Designing a minibinder for a Chloroflexota Nudix hydrolase domain-containing protein

The target is a Nudix hydrolase domain-containing protein from Chloroflexota, possibly a single domain of it. The site spans a helix, the glutamate-rich loop before it, a neighbouring strand and a later stretch of the chain.

Target sequence: MENFDLDRIIDSKKIYQGSIINVKIDNVLLKTGIKASREVVEHRPAVAIVPVDSENNVLLVRQYRHPAKSDLLEVPAGMIEIGEEPEMAAIRELQEEVGYTSRNLRLLFGFWTSPGFTDEYIYGYLAQDLVERRLPRDFDEDISVEKIPIKRIQKLIRLGEIQDAKSIALLMTLETTM

Starting binder, 68 residues: MLTEEEVRKRLRNMTNEAYSELYRKNPDLSEEEKMEFIIAYAEWRQGKKKGLPFSDSLVKFFLKVFNR

This is the structural model for those sequences.
Amino acid sequence: MENFDLDRIIDSKKIYQGSIINVKIDNVLLKTGIKASREVVEHRPAVAIVPVDSENNVLLVRQYRHPAKSDLLEVPAGMIEIGEEPEMAAIRELQEEVGYTSRNLRLLFGFWTSPGFTDEYIYGYLAQDLVERRLPRDFDEDISVEKIPIKRIQKLIRLGEIQDAKSIALLMTLETTM
Amino acid sequence: MLTEEEVRKRLRNMTNEAYSELYRKNPDLSEEEKMEFIIAYAEWRQGKKKGLPFSDSLVKFFLKVFNR
């Protein structure tokens, strides 16, 4: 019976319960028979969107990230709410953060952000055929939108001007032709 | 068949989960119709959250969906 699961959770202890993350310690039984502790940060799944306009610009957001103590240039992104399909969350987040909707949304791929300690998972989308659609009474003074030609994206990544991992992952899939 | 007023009431009272279920349970949707569901979701969510009237185009889209 104990040989059916190689890394079996013996018990879990909740350490912190927050608005965005929960932290727990799982005591697990390894396949070697040794007990180990695993620190786990639980995070809701999220979407991230690469918005490309008709002039082949990518619309990125610049926002202050407290843990990094820096303004970072990022793709628009946000958590999936309970009961949302990922594509619905993607259009909602695009509209909320960038002020555009999209009539052509395509799933690129999904990925774990840091699976060594968190279960955060991101669905990455390409959004094309953008139509401006601002929400009334949006009051987000900490986010600005920057339009950047696709041709410049890989250079900005190599120069360290884009340092956000989800943004690098998704933006590296953009194909440029000479 | 539902009227426009009945559609407005239903949209006001729907949860995210109910909305997603309508999307999932319509297997005959064209790609254009699927995109209309997704775009309509953002408008529906905004209208619900802010207590604003739903647009005529949103209501007409769902009139077709609910009376299918």
């Amino acid at each position: 019976m104990e040989n059916f699961d190689l890394d079996r959770i013996i018990d879990s202890k909740k350490i912190y319960q927050g608005s965005i993350i929960n932290v727990k310690i799982d005591n697990v039984l390894l396949k070697t028979g040794i007990k180990a502790s695993r620190e786990v940060v639980e995070h809701r799944p999220a979407v991230a969107i690469v918005p490309v306009d008709s002039e082949n610009n990518v619309l990125l957001v610049r926002q202050y990230r407290h843990p990094a103590k820096s303004d970072l240039l990022e793709v628009p992104a946000g958590m999936i709410e309970i009961g949302e399909e990922p594509e619905m969350a993607a259009i909602r987040e695009l509209q909320e953060e960038v002020g555009y909707t999209s009539r052509n949304l395509r799933l690129l791929f999904g990925f774990w952000t840091s699976p060594g300690f968190t279960d955060e998972y991101i669905y990455g989308y390409l959004a094309q055929d953008l139509v401006e659609r601002r929400l009334p009474r949006d009051f987000d003074e900490d986010i600005s939108v920057e339009k950047i030609p696709i041709k410049r994206i890989q250079k900005l990544i190599r120069l360290g001007e884009i340092q956000d991992a989800k943004s690098i992952a998704l933006l590296m899939t953009l194909e440029t032709t000479m | 068949m539902l009227t426009e007023e009945e559609v407005r009431k239903r949209l006001r009272n729907m949860t995210n989960e109910a909305y997603s279920e309508l999307y999932r349970k319509n297997p005959d949707l064209s790609e254009e119709e699927k995109m209309e569901f997704i775009i309509a979701y953002a408008e529906w969510r905004q209208g619900k959250k802010k207590g604003l009237p739903f647009s005529d185009s949103l209501v007409k889209f769902f009139l077709k969906v609910f009376n299918r």

Every structure and binding outcome here comes from prediction, and none has been measured. Each round makes swaps in the parent, the best binder so far. Residues named with numbers above 68 belong to the target.

1. Q: What follows from swapping Glu17 to Gln, Tyr23 to Ala and Tyr41 to Phe? A: Predicted affinity decreases, and the parent stays. Ala23 gives up tyrosine's hydrogen bond to target Glu87 and its contact with Met88. Phe41 still lies against the target but lacks the hydroxyl that bonds to Glu84. Either loss could contribute.

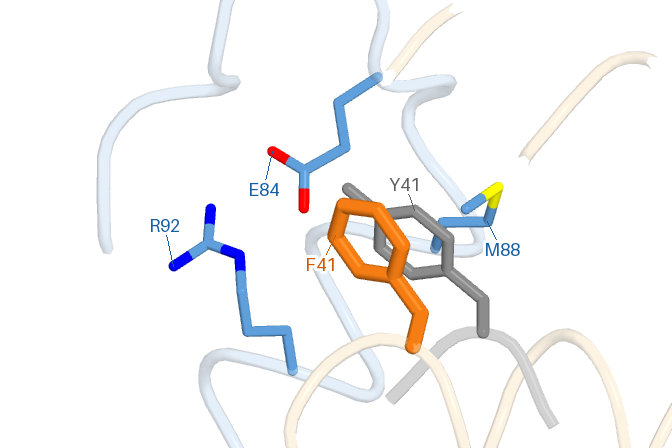
Tyr41 to Phe, with the old side chain gray, the new one orange and target Glu84, Met88 and Arg92 blue. These views use one predicted model apiece and draw its polar contacts as dashes; only those that persist from model to model count as bonds in the text.

2. Q: How about Ile38 to Ala with Lys50 to His, both in the binder's third helix? A: This is expected to be a weaker binder and is dropped. Ile38 rests on target Glu87, Met88 and Ile91, and alanine probably leaves that partly hydrophobic patch underfilled. His50 meets target Arg137, while binder Asn16 loses its hold on the acidic loop.

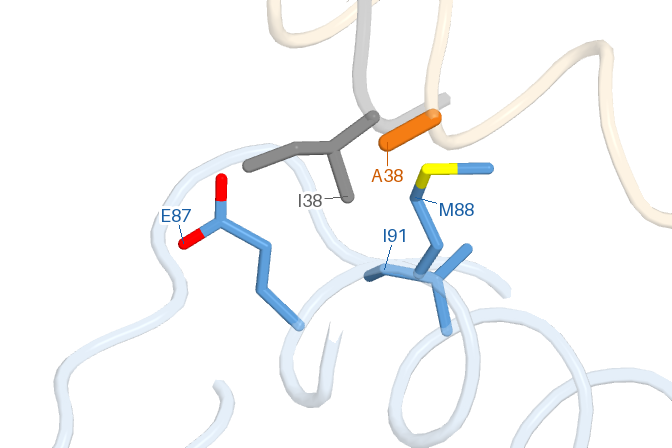
Ile38 to Ala beside target Glu87, Met88 and Ile91.

3. Q: What do Ile39 to Val and Tyr41 to Glu do? A: Predicted affinity decreases sharply, so neither is kept. The variant cannot be placed reliably, leaving its contacts unknown. In the parent, Ile39 touches target Arg103 and Tyr41 covers Glu84, Met88 and Arg92. Replacing that ring with a negative charge near Glu84 is a plausible cause.

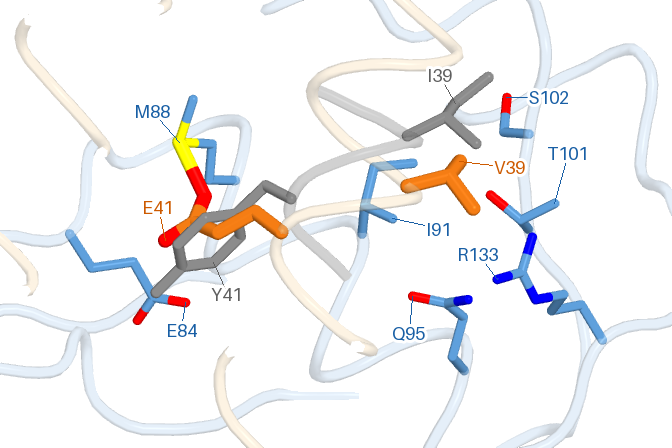
Ile39 to Val and Tyr41 to Glu, with target residues including Glu84, Met88, Ile91 and Gln95.

4. Q: What comes of Trp44 to Met and Gln46 to Leu? A: By the model, the design is more likely to bind, and it becomes the parent. Gln46 touches target Leu135, whereas Leu46 lies along Gln95 and Glu96, perhaps against their nonpolar stems. Binder Lys49 also gains a salt bridge to Glu96. Position 44 makes no lasting contact either way.

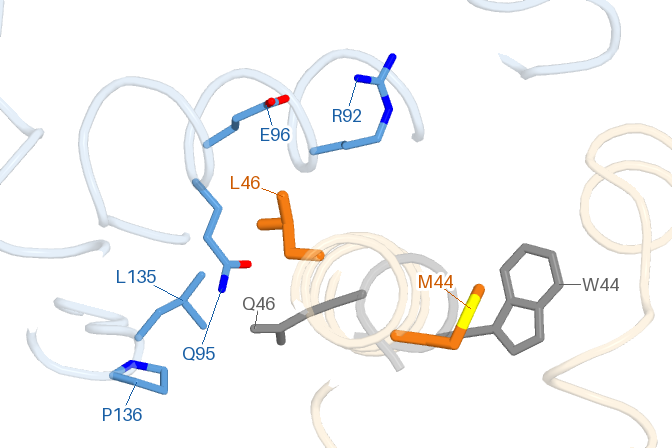
Gln46 to Leu and Trp44 to Met, with target Gln95, Glu96 and Leu135.

5. Q: How do Glu17 to Gln, Arg24 to Ser and Tyr41 to Phe fare? A: A much weaker binder is expected, and the parent stands. Ser24 loses arginine's salt bridge to target Glu85, and Phe41 again cannot bond to Glu84. The acidic loop seems to need its polar partners, though no swap is tested alone.

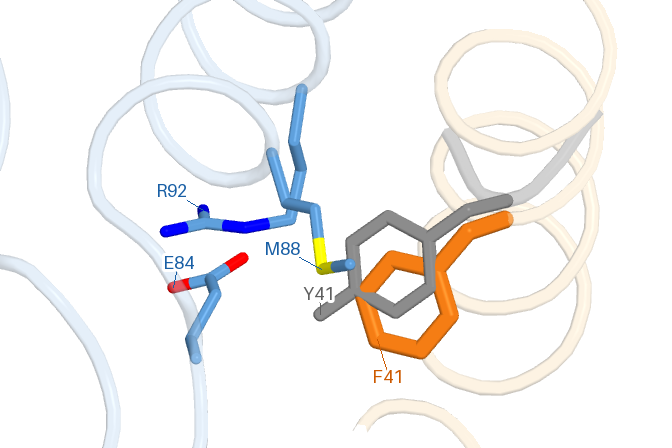
Tyr41 to Phe near target Glu84, Met88 and Arg92.

6. Q: What about Asn16 to Gly and Glu17 to Leu, in the binder's second helix? A: Predicted affinity decreases, and both are discarded. Asn16 hydrogen-bonds to target Glu81 and the backbone of Ile82, while the two new residues only graze Gly83. Glycine has no side chain to make those bonds and may also loosen the helix.

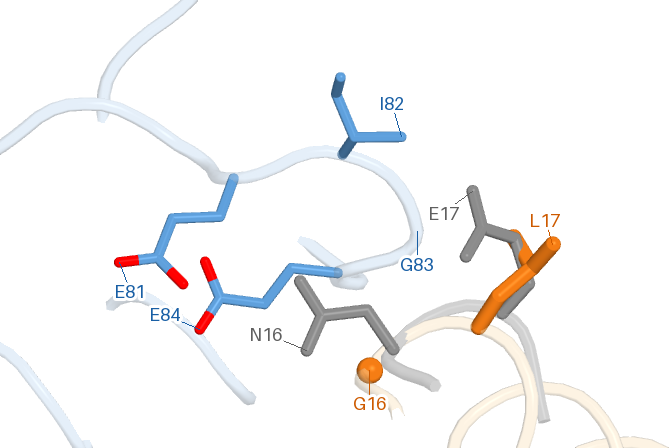
Asn16 to Gly and Glu17 to Leu at target Glu81, Ile82, Gly83 and Glu84.

7. Q: Where do Ile38 to Leu and Ala42 to Gly lead? A: Predicted affinity increases, giving a new parent. Leu38 keeps isoleucine's contacts with target Glu87, Met88 and Ile91. Ala42 sits against Ile91 and Arg92, but Gly42 only brushes the target helix. The reshaped surface may seat better, though the contacts do not clearly explain the gain.

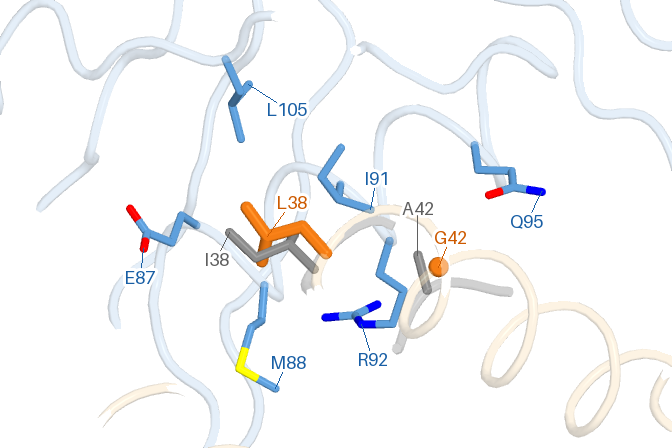
Ile38 to Leu and Ala42 to Gly, with target Glu87, Met88, Ile91 and Arg92.

8. Q: What happens with Arg45 to Glu and Lys49 to Asp? A: The model finds binding far less likely, so the parent remains. Arg45's salt bridges to target Glu81 and Glu84 disappear, as does Lys49's to Glu96. Binder Asn16 also slips from the loop. Reversing both charges may be too much for this acidic surface.

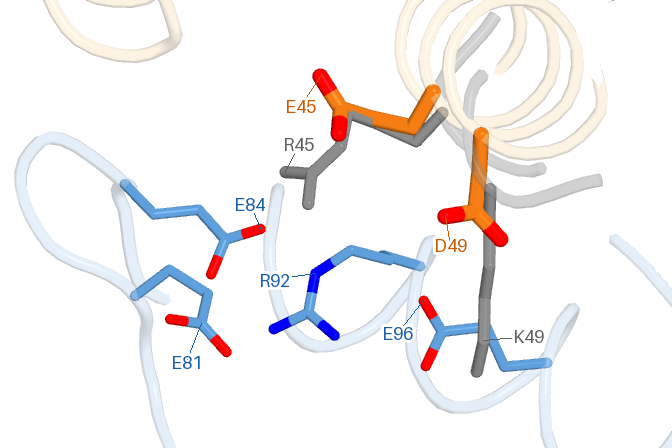
Arg45 to Glu and Lys49 to Asp, with target Glu81, Glu84, Arg92 and Glu96.

9. Q: What happens with Arg45 to Glu, Leu46 to Met and Leu52 to Ser? A: The result is expected to be a stronger binder, and all three carry forward. Glu45 forfeits arginine's salt bridges but rests on target Arg92 without a like-charge clash. Met46 trades target Leu135 for Glu96 while keeping Gln95, and Ser52 lets go of Leu135 and Arg137. Since round 8 also has Glu45, its decline may owe more to losing Lys49, unless the other swaps here compensate.

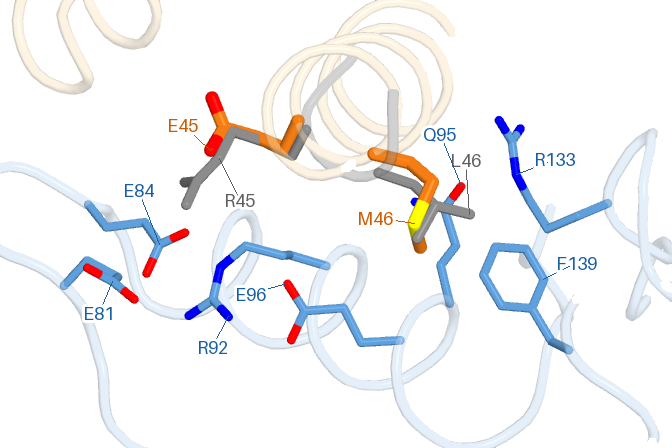
Leu46 to Met and Arg45 to Glu, with target Arg92, Gln95 and Glu96.

10. Q: What is the effect of Glu17 to Ala and Ser20 to Arg? A: Predicted affinity decreases greatly, and the parent is kept. Ser20's hydrogen bond to target Glu85 gives way to an arginine spread across the loop, near the like-charged Arg92. It bonds to the Ile82 backbone, apparently displacing binder Asn16, while Ala17 loses touch with Gly83.

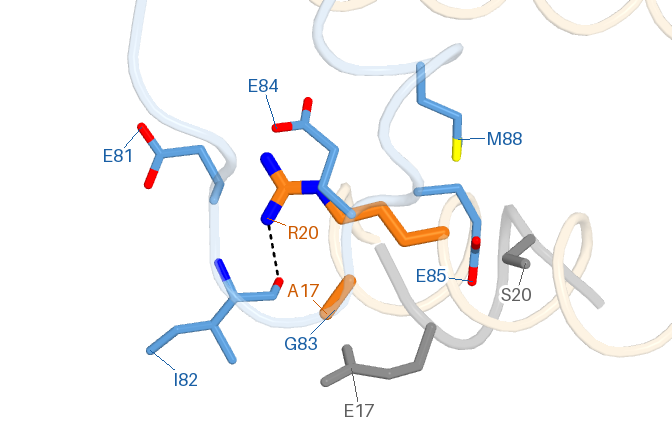
Ser20 to Arg and Glu17 to Ala, with target Glu81 through Glu85 and Met88.

11. Q: How do Asn16 to Lys, Glu17 to Thr and Met35 to Tyr turn out? A: Binding is much less likely, by the model, and none is retained. Lys16 pairs with target Glu81, Thr17 makes a backbone hydrogen bond with Gly83, and Tyr35 bonds to the Leu105 backbone. These gains do not explain the drop, although losing Asn16's bond to Ile82 might.

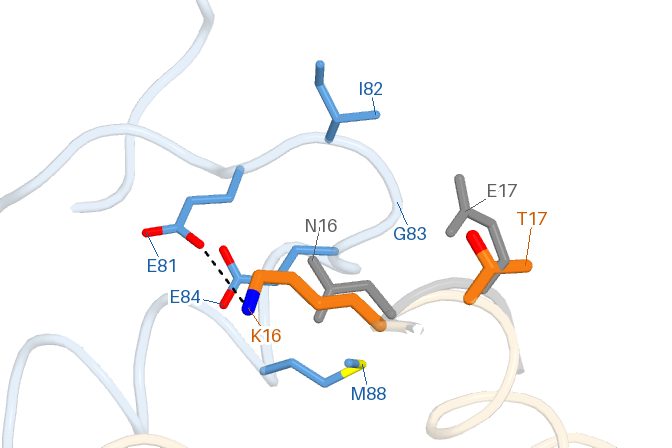
Asn16 to Lys and Glu17 to Thr, with target Glu81, Ile82, Gly83 and Glu84.

12. Q: And Asn16 to Lys with Ser20 to Lys? A: This design is expected to be a far weaker binder and is set aside. Both lysines form salt bridges with target Glu81, but Lys16 nears Arg92 and cedes the Ile82 bond to Lys20. Binder Arg24 loses its bridge to Glu85. Long, positive side chains may crowd this spot despite its acidity.

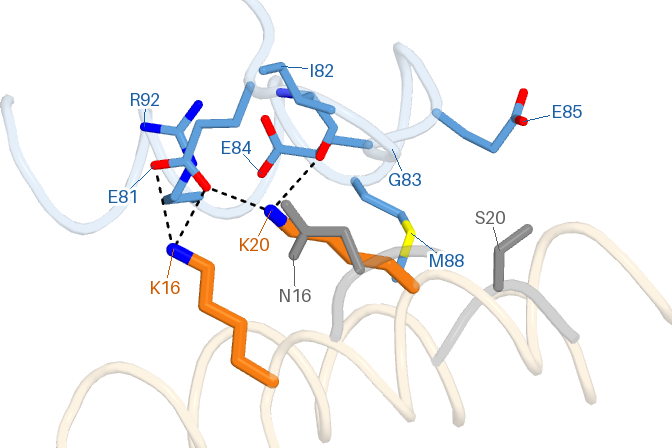
Ser20 to Lys and Asn16 to Lys, with target Glu81, Ile82, Glu85 and Arg92.

13. Q: What results from Leu38 to Val, Glu45 to Arg and Lys50 to Leu? A: Predicted affinity decreases steeply, leaving the parent in place. The shorter Val38 touches target Ile91 but loses Met88. Arg45 recovers its salt bridges along with its closeness to Arg92, and Leu50 lies on Pro136 and Phe139. Poorer cover of Met88 and renewed repulsion could each contribute.

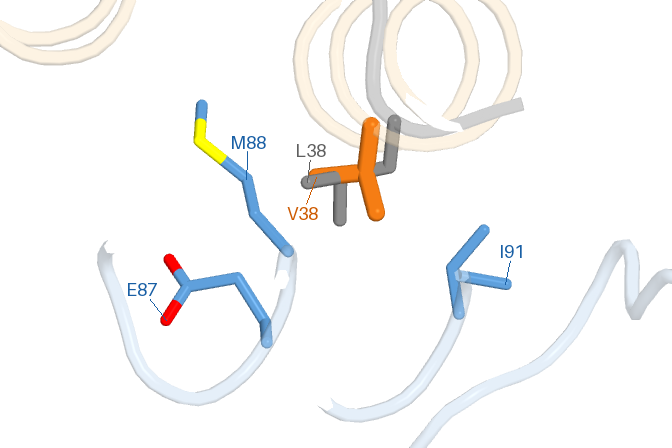
Leu38 to Val beside target Glu87, Met88 and Ile91.

14. Q: How does the design respond to Glu36 to Arg and Lys50 to Arg? A: It is less likely to bind, by the model, so the parent continues. Arg50 exchanges contact with target Phe139 for a salt bridge to Asp138. That apparently fails to offset the loss of Glu36's bridge to target Arg103.

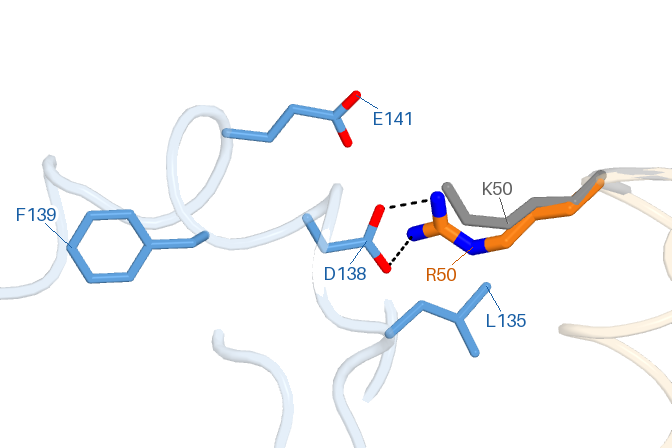
Lys50 to Arg, with target Leu135, Asp138, Phe139 and Glu141.

15. Q: What do Tyr19 to Glu and Ser55 to Glu bring? A: A much weaker binder is expected, and both are dropped. No trustworthy bound arrangement emerges. In the parent, Tyr19 leans on target Met88 while Ser55 has no stable contact, so putting a charge beside that methionine is the likelier problem.

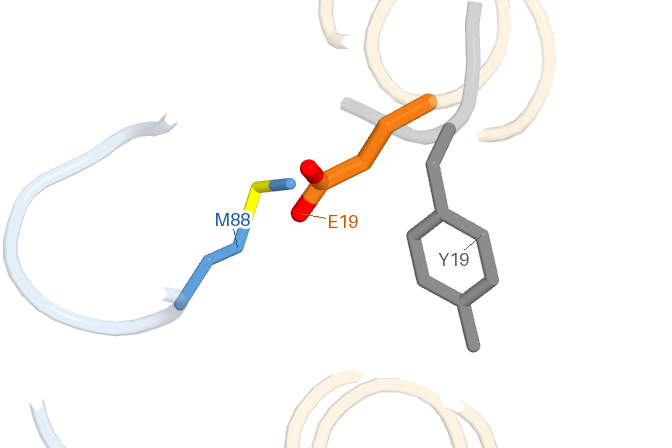
Tyr19 to Glu near target Met88, with the variant overlaid on the parent's pose.

16. Q: What about Glu17 to Asp, Glu36 to Arg and Glu43 to Ile? A: Predicted affinity decreases markedly, and the parent holds. The variant's placement is too uncertain to read contacts from. The parent's glutamates meet target Gly83, Arg103 and Arg133 respectively, so removing negative charge opposite those arginines may be costly.

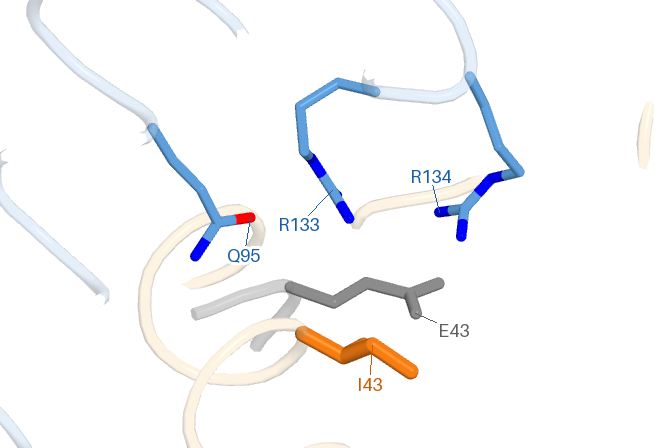
Glu43 to Ile, overlaid on the parent's pose, with target Gln95, Arg133 and Arg134.

The best design overall comes from round 9. It has a confidently modelled interface and is expected to be a far stronger binder than the start. It carries Ile38 to Leu, Ala42 to Gly, Trp44 to Met, Arg45 to Glu, Gln46 to Met and Leu52 to Ser.

Final sequence: MLTEEEVRKRLRNMTNEAYSELYRKNPDLSEEEKMEFLIAYGEMEMGKKKGSPFSDSLVKFFLKVFNR

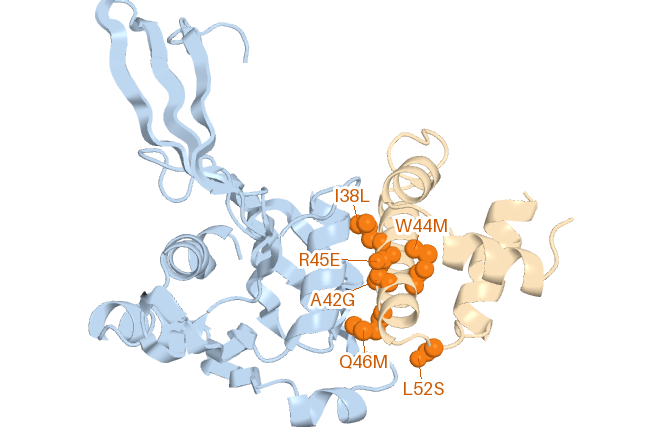
The final complex, with the target pale blue, the binder pale orange and side chains that differ from the start as orange spheres.

Because swaps always come in groups, each position's preference is an inference. The predictions favor a hydrophobic centre around target Met88, built from binder Tyr19, Tyr23, Leu38 and Tyr41, with the hydroxyls of Tyr23 and Tyr41 available to Glu87 and Glu84. Along the acidic loop they favor compact, polar Asn16 and Ser20, with Glu17 against Gly83 and Arg24 reaching Glu85. On the binder's third helix they favor Glu36, Glu43 and Glu45 opposite target arginines, a nonpolar residue at 46, and Lys49 paired with Glu96. They disfavor shrinking position 38, putting glutamate at 19 or 41, reversing the charge at 36 or 49, and placing long, positive side chains at 16 or 20.